Binder substitutions against HxsD

The target is the His-Xaa-Ser system protein HxsD from Pseudomonadota.

Target sequence: MSAQILTIHLNLKEGNLLLEALAECPFKSVFELIGSLNQQANDLFVTGIAANERQPFVFTESELSLAMQALSKMPYHRVNQLLTEINQQIHHQLNLHLAVVPTEHVDI

Starting minibinder sequence: EKEVEREAERLYQQIKKSKDDQEVFRLSIKALQLLSESGDLELSLKYALKLVKELKKKDDEENKFMVEQISNYAVRVAKEIERARNQ

Computed backbone of the complex, before any changes:
Amino acid sequence: MSAQILTIHLNLKEGNLLLEALAECPFKSVFELIGSLNQQANDLFVTGIAANERQPFVFTESELSLAMQALSKMPYHRVNQLLTEINQQIHHQLNLHLAVVPTEHVDI
Amino acid sequence: EKEVEREAERLYQQIKKSKDDQEVFRLSIKALQLLSESGDLELSLKYALKLVKELKKKDDEENKFMVEQISNYAVRVAKEIERARNQ
């Protein structure tokens, strides 16, 4: 089964807050995700793109789970809004996916 | 402007003197964030190159990883500087 890909729209400050949270984790646990996010930020935030404009970052399901875990270890007041925003975007994408399958009868 | 450069120099000096690879990793990420948020391409290139030079002196997984990350950032910044000069 190929890894599910989720797209989370983040601006520069939001991406950097996530990277800050990951940087507090042991290096070997997070370096691949940090590398992926840094590369994406380099490609997305080029001249002409406003830093406060959200850009599409792609995560595997496991990468997103790791990101949420790292954010959850930060002081809540610093990450509360970002956690809420990411959760809202996850639920939106899951709802779009479920629109192809009947929403009232979840499969086994 | 001068505040961003002063902070970048502070981070650079902390990285230079640190013997803790996890600390160097965290500080290097923080430096990259400072430079990227500054919007100052020349300052960003200057400190990205300083950091790469310093991190190359330390031969461990954390530093090798950060050398790669900051080098990629420096290449992107250099291309943007070149693009701006051609306009």

Every structure and outcome here is a computed prediction, not a laboratory measurement.

Trial 1 makes the substitution R76K in the binder's fourth helix, where Arg76 rests against target Asn42 and hydrogen-bonds to the backbone of target Phe45. Would this variant bind less well than the starting design?

Prediction: No, far better, and it becomes the running best. Lys76 keeps both contacts and adds target Val46, so the slimmer positive side chain may fit this loop better.

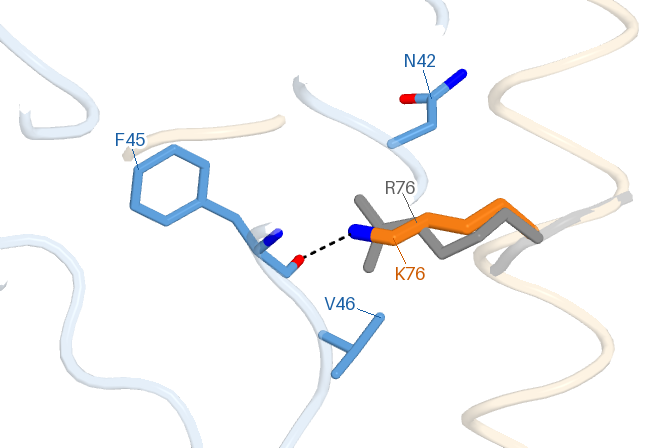
R76K beside target Asn42, Phe45 and Val46, with the old side chain gray, the new one orange and target residues blue. The close-ups each come from a single predicted structure, whose polar contacts are dashed; the text counts only contacts that most of the models share.

Trial 2 makes F65Y in the same helix, where Phe65 lies against target Phe27, Phe31, Ile34 and Gly35. Does this undermine what the running best does well?

Prediction: Yes, severely. Tyr65 hydrogen-bonds to the target backbone at Phe31 and Gly35 but no longer touches Ile34. Its hydroxyl probably suits this nonpolar patch poorly.

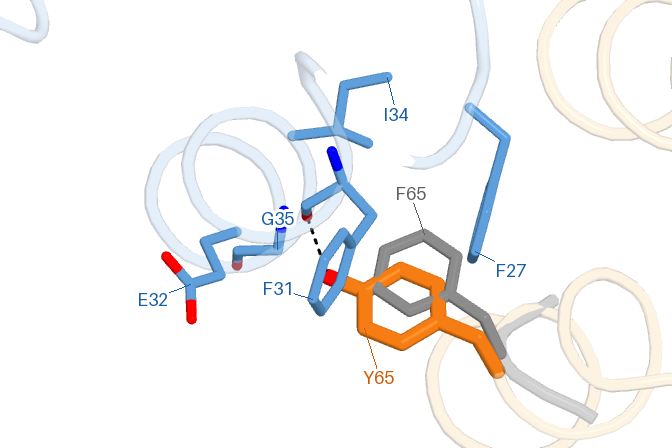
F65Y near target Phe27, Phe31, Ile34 and Gly35.

Trial 3 pairs V52I in the third helix with D60S in a loop. Neither original residue contacts the target steadily. Is binding stronger or weaker?

Prediction: Stronger, and both substitutions carry forward. The new residues also lack steady contacts, although binder Glu37 now packs against target Asn16. The contacts offer no clear explanation, and neither substitution can be credited alone.

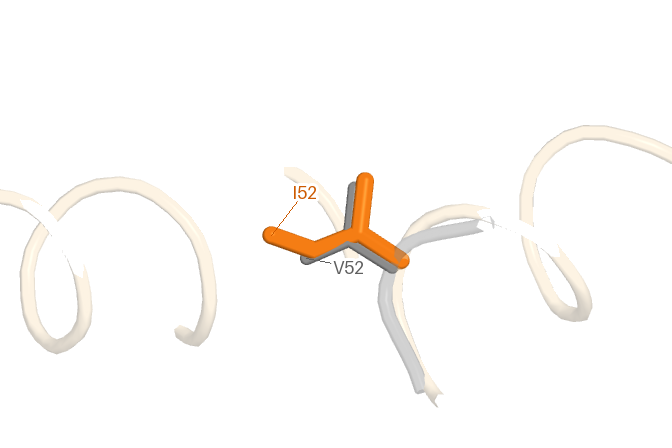
V52I, with no target residue close enough to draw.

Trial 4 makes F65L, removing the ring that meets target Phe27, Phe31, Ile34 and Gly35. What is the effect on binding?

Prediction: Strongly negative. The variant has no reliable placement on the target. Leucine is also nonpolar, so that property alone seems insufficient in this design.

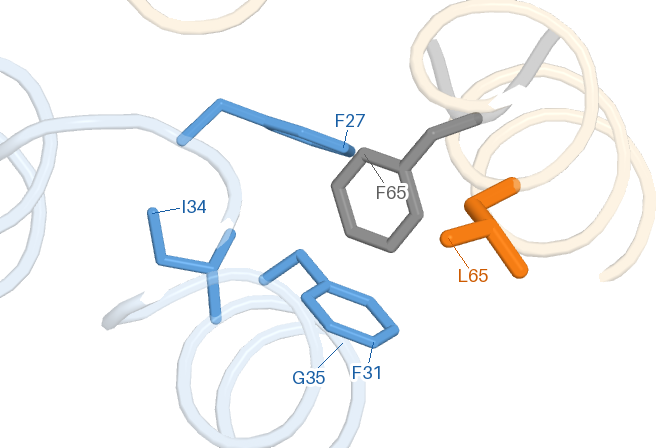
F65L near target Phe27, Phe31, Ile34 and Gly35.

Trial 5 makes F65I, replacing the same ring on the same nonpolar patch. Will the binder engage the target more strongly?

Prediction: No, far less strongly. Again no dependable bound arrangement emerges. Isoleucine's branched shape may fit poorly, but there are no contacts to check this against.

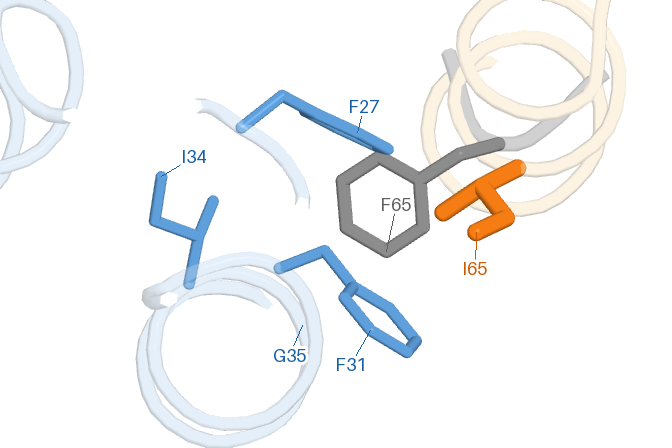
F65I near target Phe27, Phe31, Ile34 and Gly35.

Trial 6 makes Y73L in the fourth helix, where Tyr73 only grazes target Asn42. Good or bad for binding?

Prediction: Very bad. Leu73 grazes the same residue, and binder Lys76 gains a hydrogen bond to its backbone. However, binder Ile29, Glu37 and Lys76 lose packing against target Leu19, Asn16 and Val46, respectively. Tyrosine may help position the binder's helices.

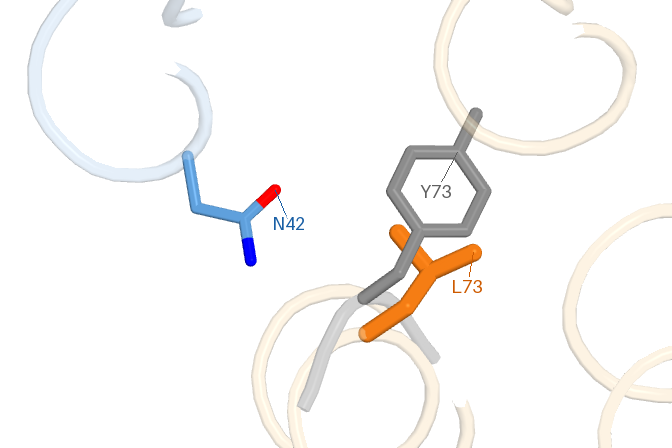
Y73L beside target Asn42.

Trial 7 makes F25I in the second helix, where Phe25 nestles among target Ala23, Phe27, Val30 and Ile34. Would this variant bind less well than the running best?

Prediction: Yes, far less well. Of those partners, Ile25 retains only Phe27, although binder Gln22 gains a hydrogen bond to the backbone of target Ala23. Isoleucine seems too small to span this hydrophobic surface.

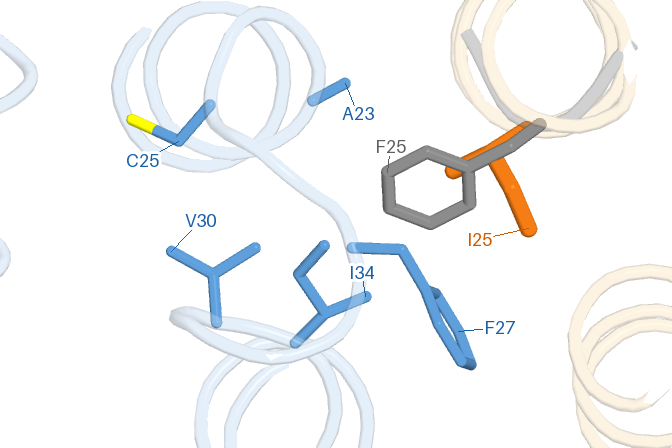
F25I among target Ala23, Phe27, Val30 and Ile34.

Trial 8 makes E37D in the second helix. Glu37 touches target Leu12 and Asn16, hydrogen-bonding to the latter. Does the substitution undermine the running best?

Prediction: Yes, it does. Asp37 keeps the hydrogen bond but loses the packing. The charge is unchanged, so glutamate's extra length probably matters.

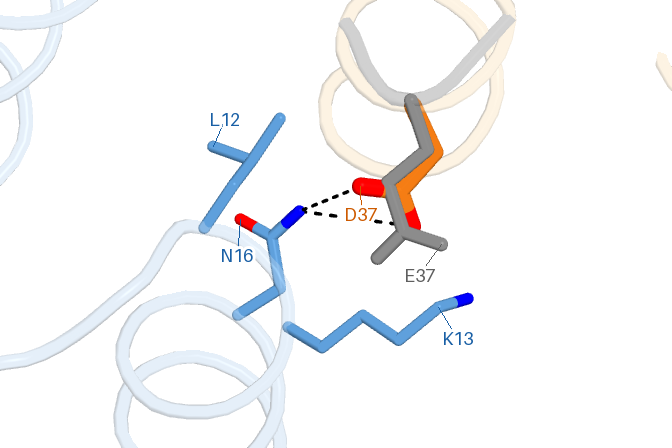
E37D near target Leu12, Lys13 and Asn16.

Trial 9 combines F25M and E61M. Binder Phe25 covers target Ala23, Phe27, Val30 and Ile34, while Glu61, in the binder's fourth helix, brushes target Phe27 and Lys28. Stronger or weaker binding?

Prediction: Weaker. Met61 settles against both of its target neighbors, but Met25 keeps only target Phe27. Binder Ile29 gains target Ile34, and binder Glu37 loses packing against target Asn16. Losing the ring plausibly outweighs the gains, though neither substitution is tested alone.

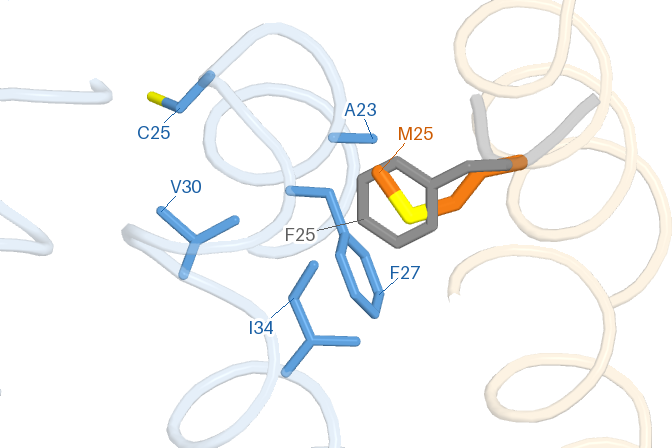
F25M among target Ala23, Phe27, Val30 and Ile34.

Trial 10 makes I29K in the second helix, where Ile29 sits against target Leu19 and Ala23. What is the effect on binding?

Prediction: Strongly negative. The binder cannot be placed with confidence, probably because burying a charge against these nonpolar residues is costly.

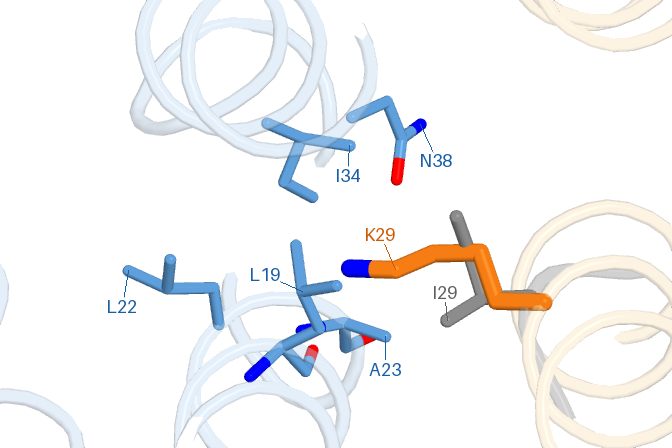
I29K, overlaid on the earlier design's pose, near target Leu19, Leu22, Ala23 and Ile34.

Trial 11 combines Q33H and K76N. Gln33, in the binder's second helix, touches target Asn16 and Glu20 and hydrogen-bonds to the Asn16 backbone. Binder Lys76 meets target Asn42, Phe45 and Val46. Will the pair engage the target more strongly?

Prediction: No, less strongly. His33 keeps the hydrogen bond and trades target Glu20 for Leu19, which binder Ile29 loses. Asn76 only bonds to the backbone of target Asn42, while binder Glu80 adds packing against target Thr47. Asparagine may be too short to reach the loop, but either substitution could be responsible.

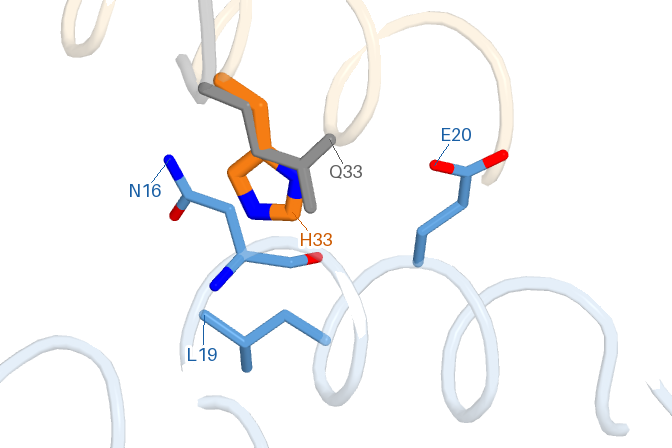
Q33H beside target Asn16, Leu19 and Glu20.

Trial 12 combines Q22W and Y73S. Gln22, in the binder's second helix, hydrogen-bonds to the target backbone at Cys25 and Phe27, and binder Tyr73 skims target Asn42. Good or bad for binding?

Prediction: Very bad. Ser73 hydrogen-bonds to target Asn42, but Trp22 makes only glancing contact with target Ala23, Glu24 and Cys25. Binder Phe25, Arg26 and Ile29 also lose some packing. Both the missing backbone bonds and the missing tyrosine may contribute.

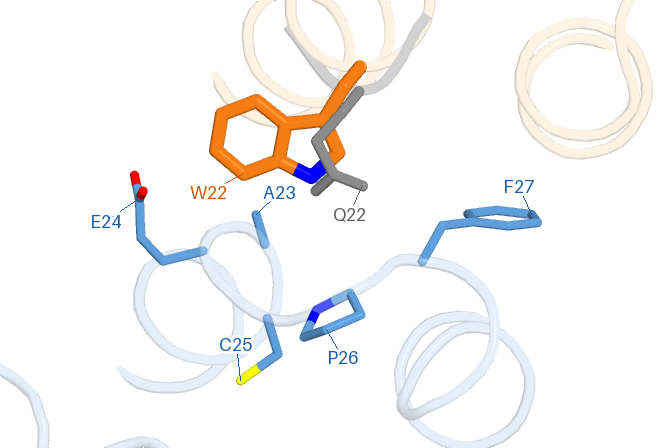
Q22W near target Ala23, Glu24, Cys25 and Phe27.

Trial 13 makes K56R in the third helix, where Lys56 has no lasting target contact. Would this variant bind less well?

Prediction: No, about as well, and the running best stands. Arg56 keeps the charge and likewise finds no steady partner, which probably explains the tie.

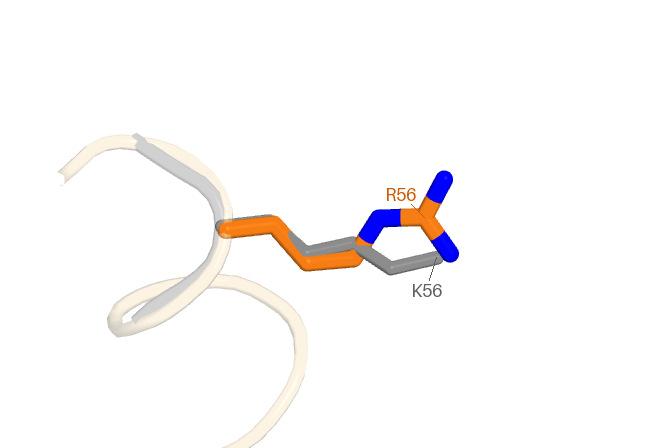
K56R, with no target residue close enough to draw.

Trial 14 makes E61Q, where binder Glu61 lightly touches target Phe27 and Lys28. Does this undermine the running best?

Prediction: No, it keeps pace, but is not retained. Gln61 packs against target Phe27, suggesting that neither this added contact nor the lost charge matters much.

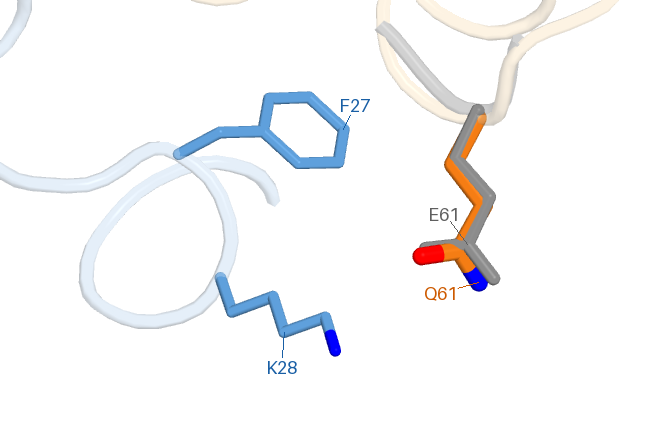
E61Q beside target Phe27 and Lys28.

Trial 15 makes Q33I. Binder Gln33 lies against target Asn16 and Glu20, with a hydrogen bond to the Asn16 backbone. Will the binder engage the target more strongly?

Prediction: Yes, and this becomes the running best. Ile33 gives up the hydrogen bond, keeps both neighbors and adds target Leu19, while binder Ile29 reaches target Ile34. Broader nonpolar packing appears to outweigh the lost bond.

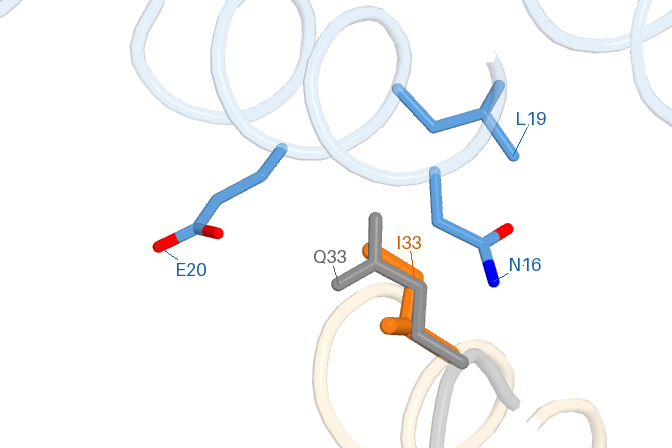
Q33I beside target Asn16, Leu19 and Glu20.

Trial 16 makes F65V, where binder Phe65 still covers target Phe27, Phe31, Ile34 and Gly35. What is the effect on binding?

Prediction: Neutral, so Phe65 stays. Val65 holds only target Phe27 and Phe31, and binder Glu61 gains packing against that same Phe27. The contacts do not explain why valine is tolerated when leucine and isoleucine are not. Binder Ile33, absent from those trials, may reduce the dependence on this position.

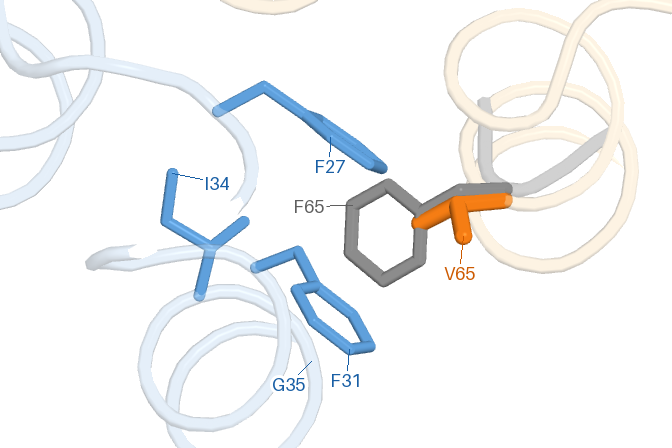
F65V near target Phe27, Phe31, Ile34 and Gly35.

Trial 17 makes K30N in the second helix, where Lys30 just reaches target Glu20. Stronger or weaker binding?

Prediction: Neither, about equal, and Lys30 stays. Asn30 makes similarly faint contact, so the opposite charges probably contribute little.

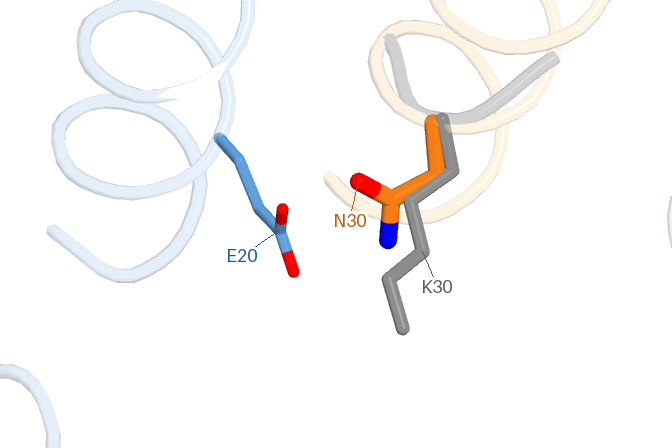
K30N beside target Glu20.

Trial 18 makes A84Q near the end of the fourth helix, where Ala84 has no consistent target partner. Good or bad for binding?

Prediction: Neither, and Ala84 stays. Gln84 finds no steady partner either. Binder Lys76 gains a bond to the backbone of target Asn42, perhaps offsetting lost packing against target Leu12 and Val46.

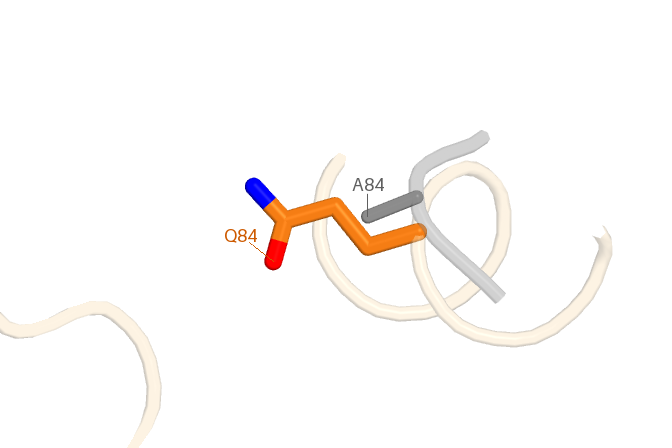
A84Q, with no target residue close enough to draw.

Trial 19 makes D59P in a binder loop, where Asp59 lacks steady target contact. Would this variant bind less well?

Prediction: No, about as well, and the running best is unchanged. Pro59 also lacks steady contact, and the loop seems to tolerate its rigidity.

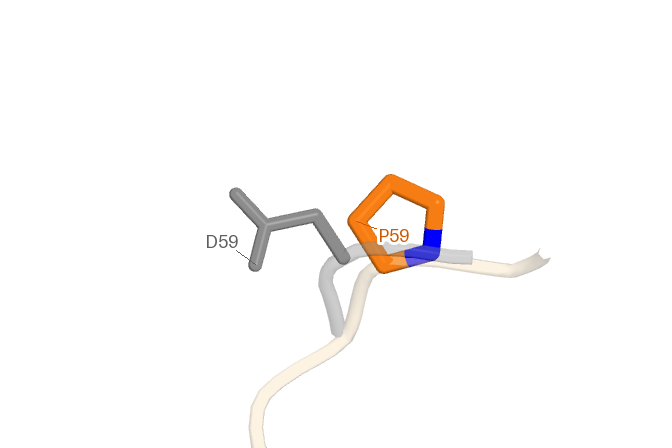
D59P, with no target residue close enough to draw.

The best design overall comes from trial 15. It carries Q33I, V52I, D60S and R76K and is predicted to bind far better than the start.

Final sequence: EKEVEREAERLYQQIKKSKDDQEVFRLSIKALILLSESGDLELSLKYALKLIKELKKKDSEENKFMVEQISNYAVKVAKEIERARNQ

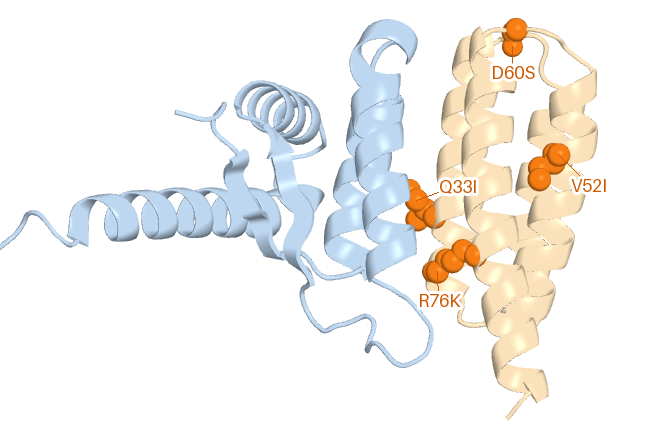
The final complex, with the target pale blue, the binder pale orange and side chains that differ from the start as orange spheres.

The predictions favor a nonpolar center, with binder Phe25, Ile29 and Ile33 together covering target Leu19, Ala23, Phe27, Val30 and Ile34. They disfavor losing the ring at binder position 25 or placing lysine at 29. At binder position 65, facing target Phe27 and Phe31, phenylalanine is the safest choice. Tyrosine, leucine and isoleucine fare much worse, while valine keeps pace in a design carrying Ile33.

Around that center, the predictions favor polar side chains with enough reach: binder Gln22 for the target backbone at Cys25 and Phe27, Glu37 over aspartate for target Leu12 and Asn16, and Lys76 over arginine for target Asn42, Phe45 and Val46. Binder Ser36, Gln69 and Glu80 add modelled hydrogen bonds to target Asn16, Asn38 and Thr47, respectively, though no trial varies them. The predictions also favor keeping binder Tyr73, despite how little of the target it touches.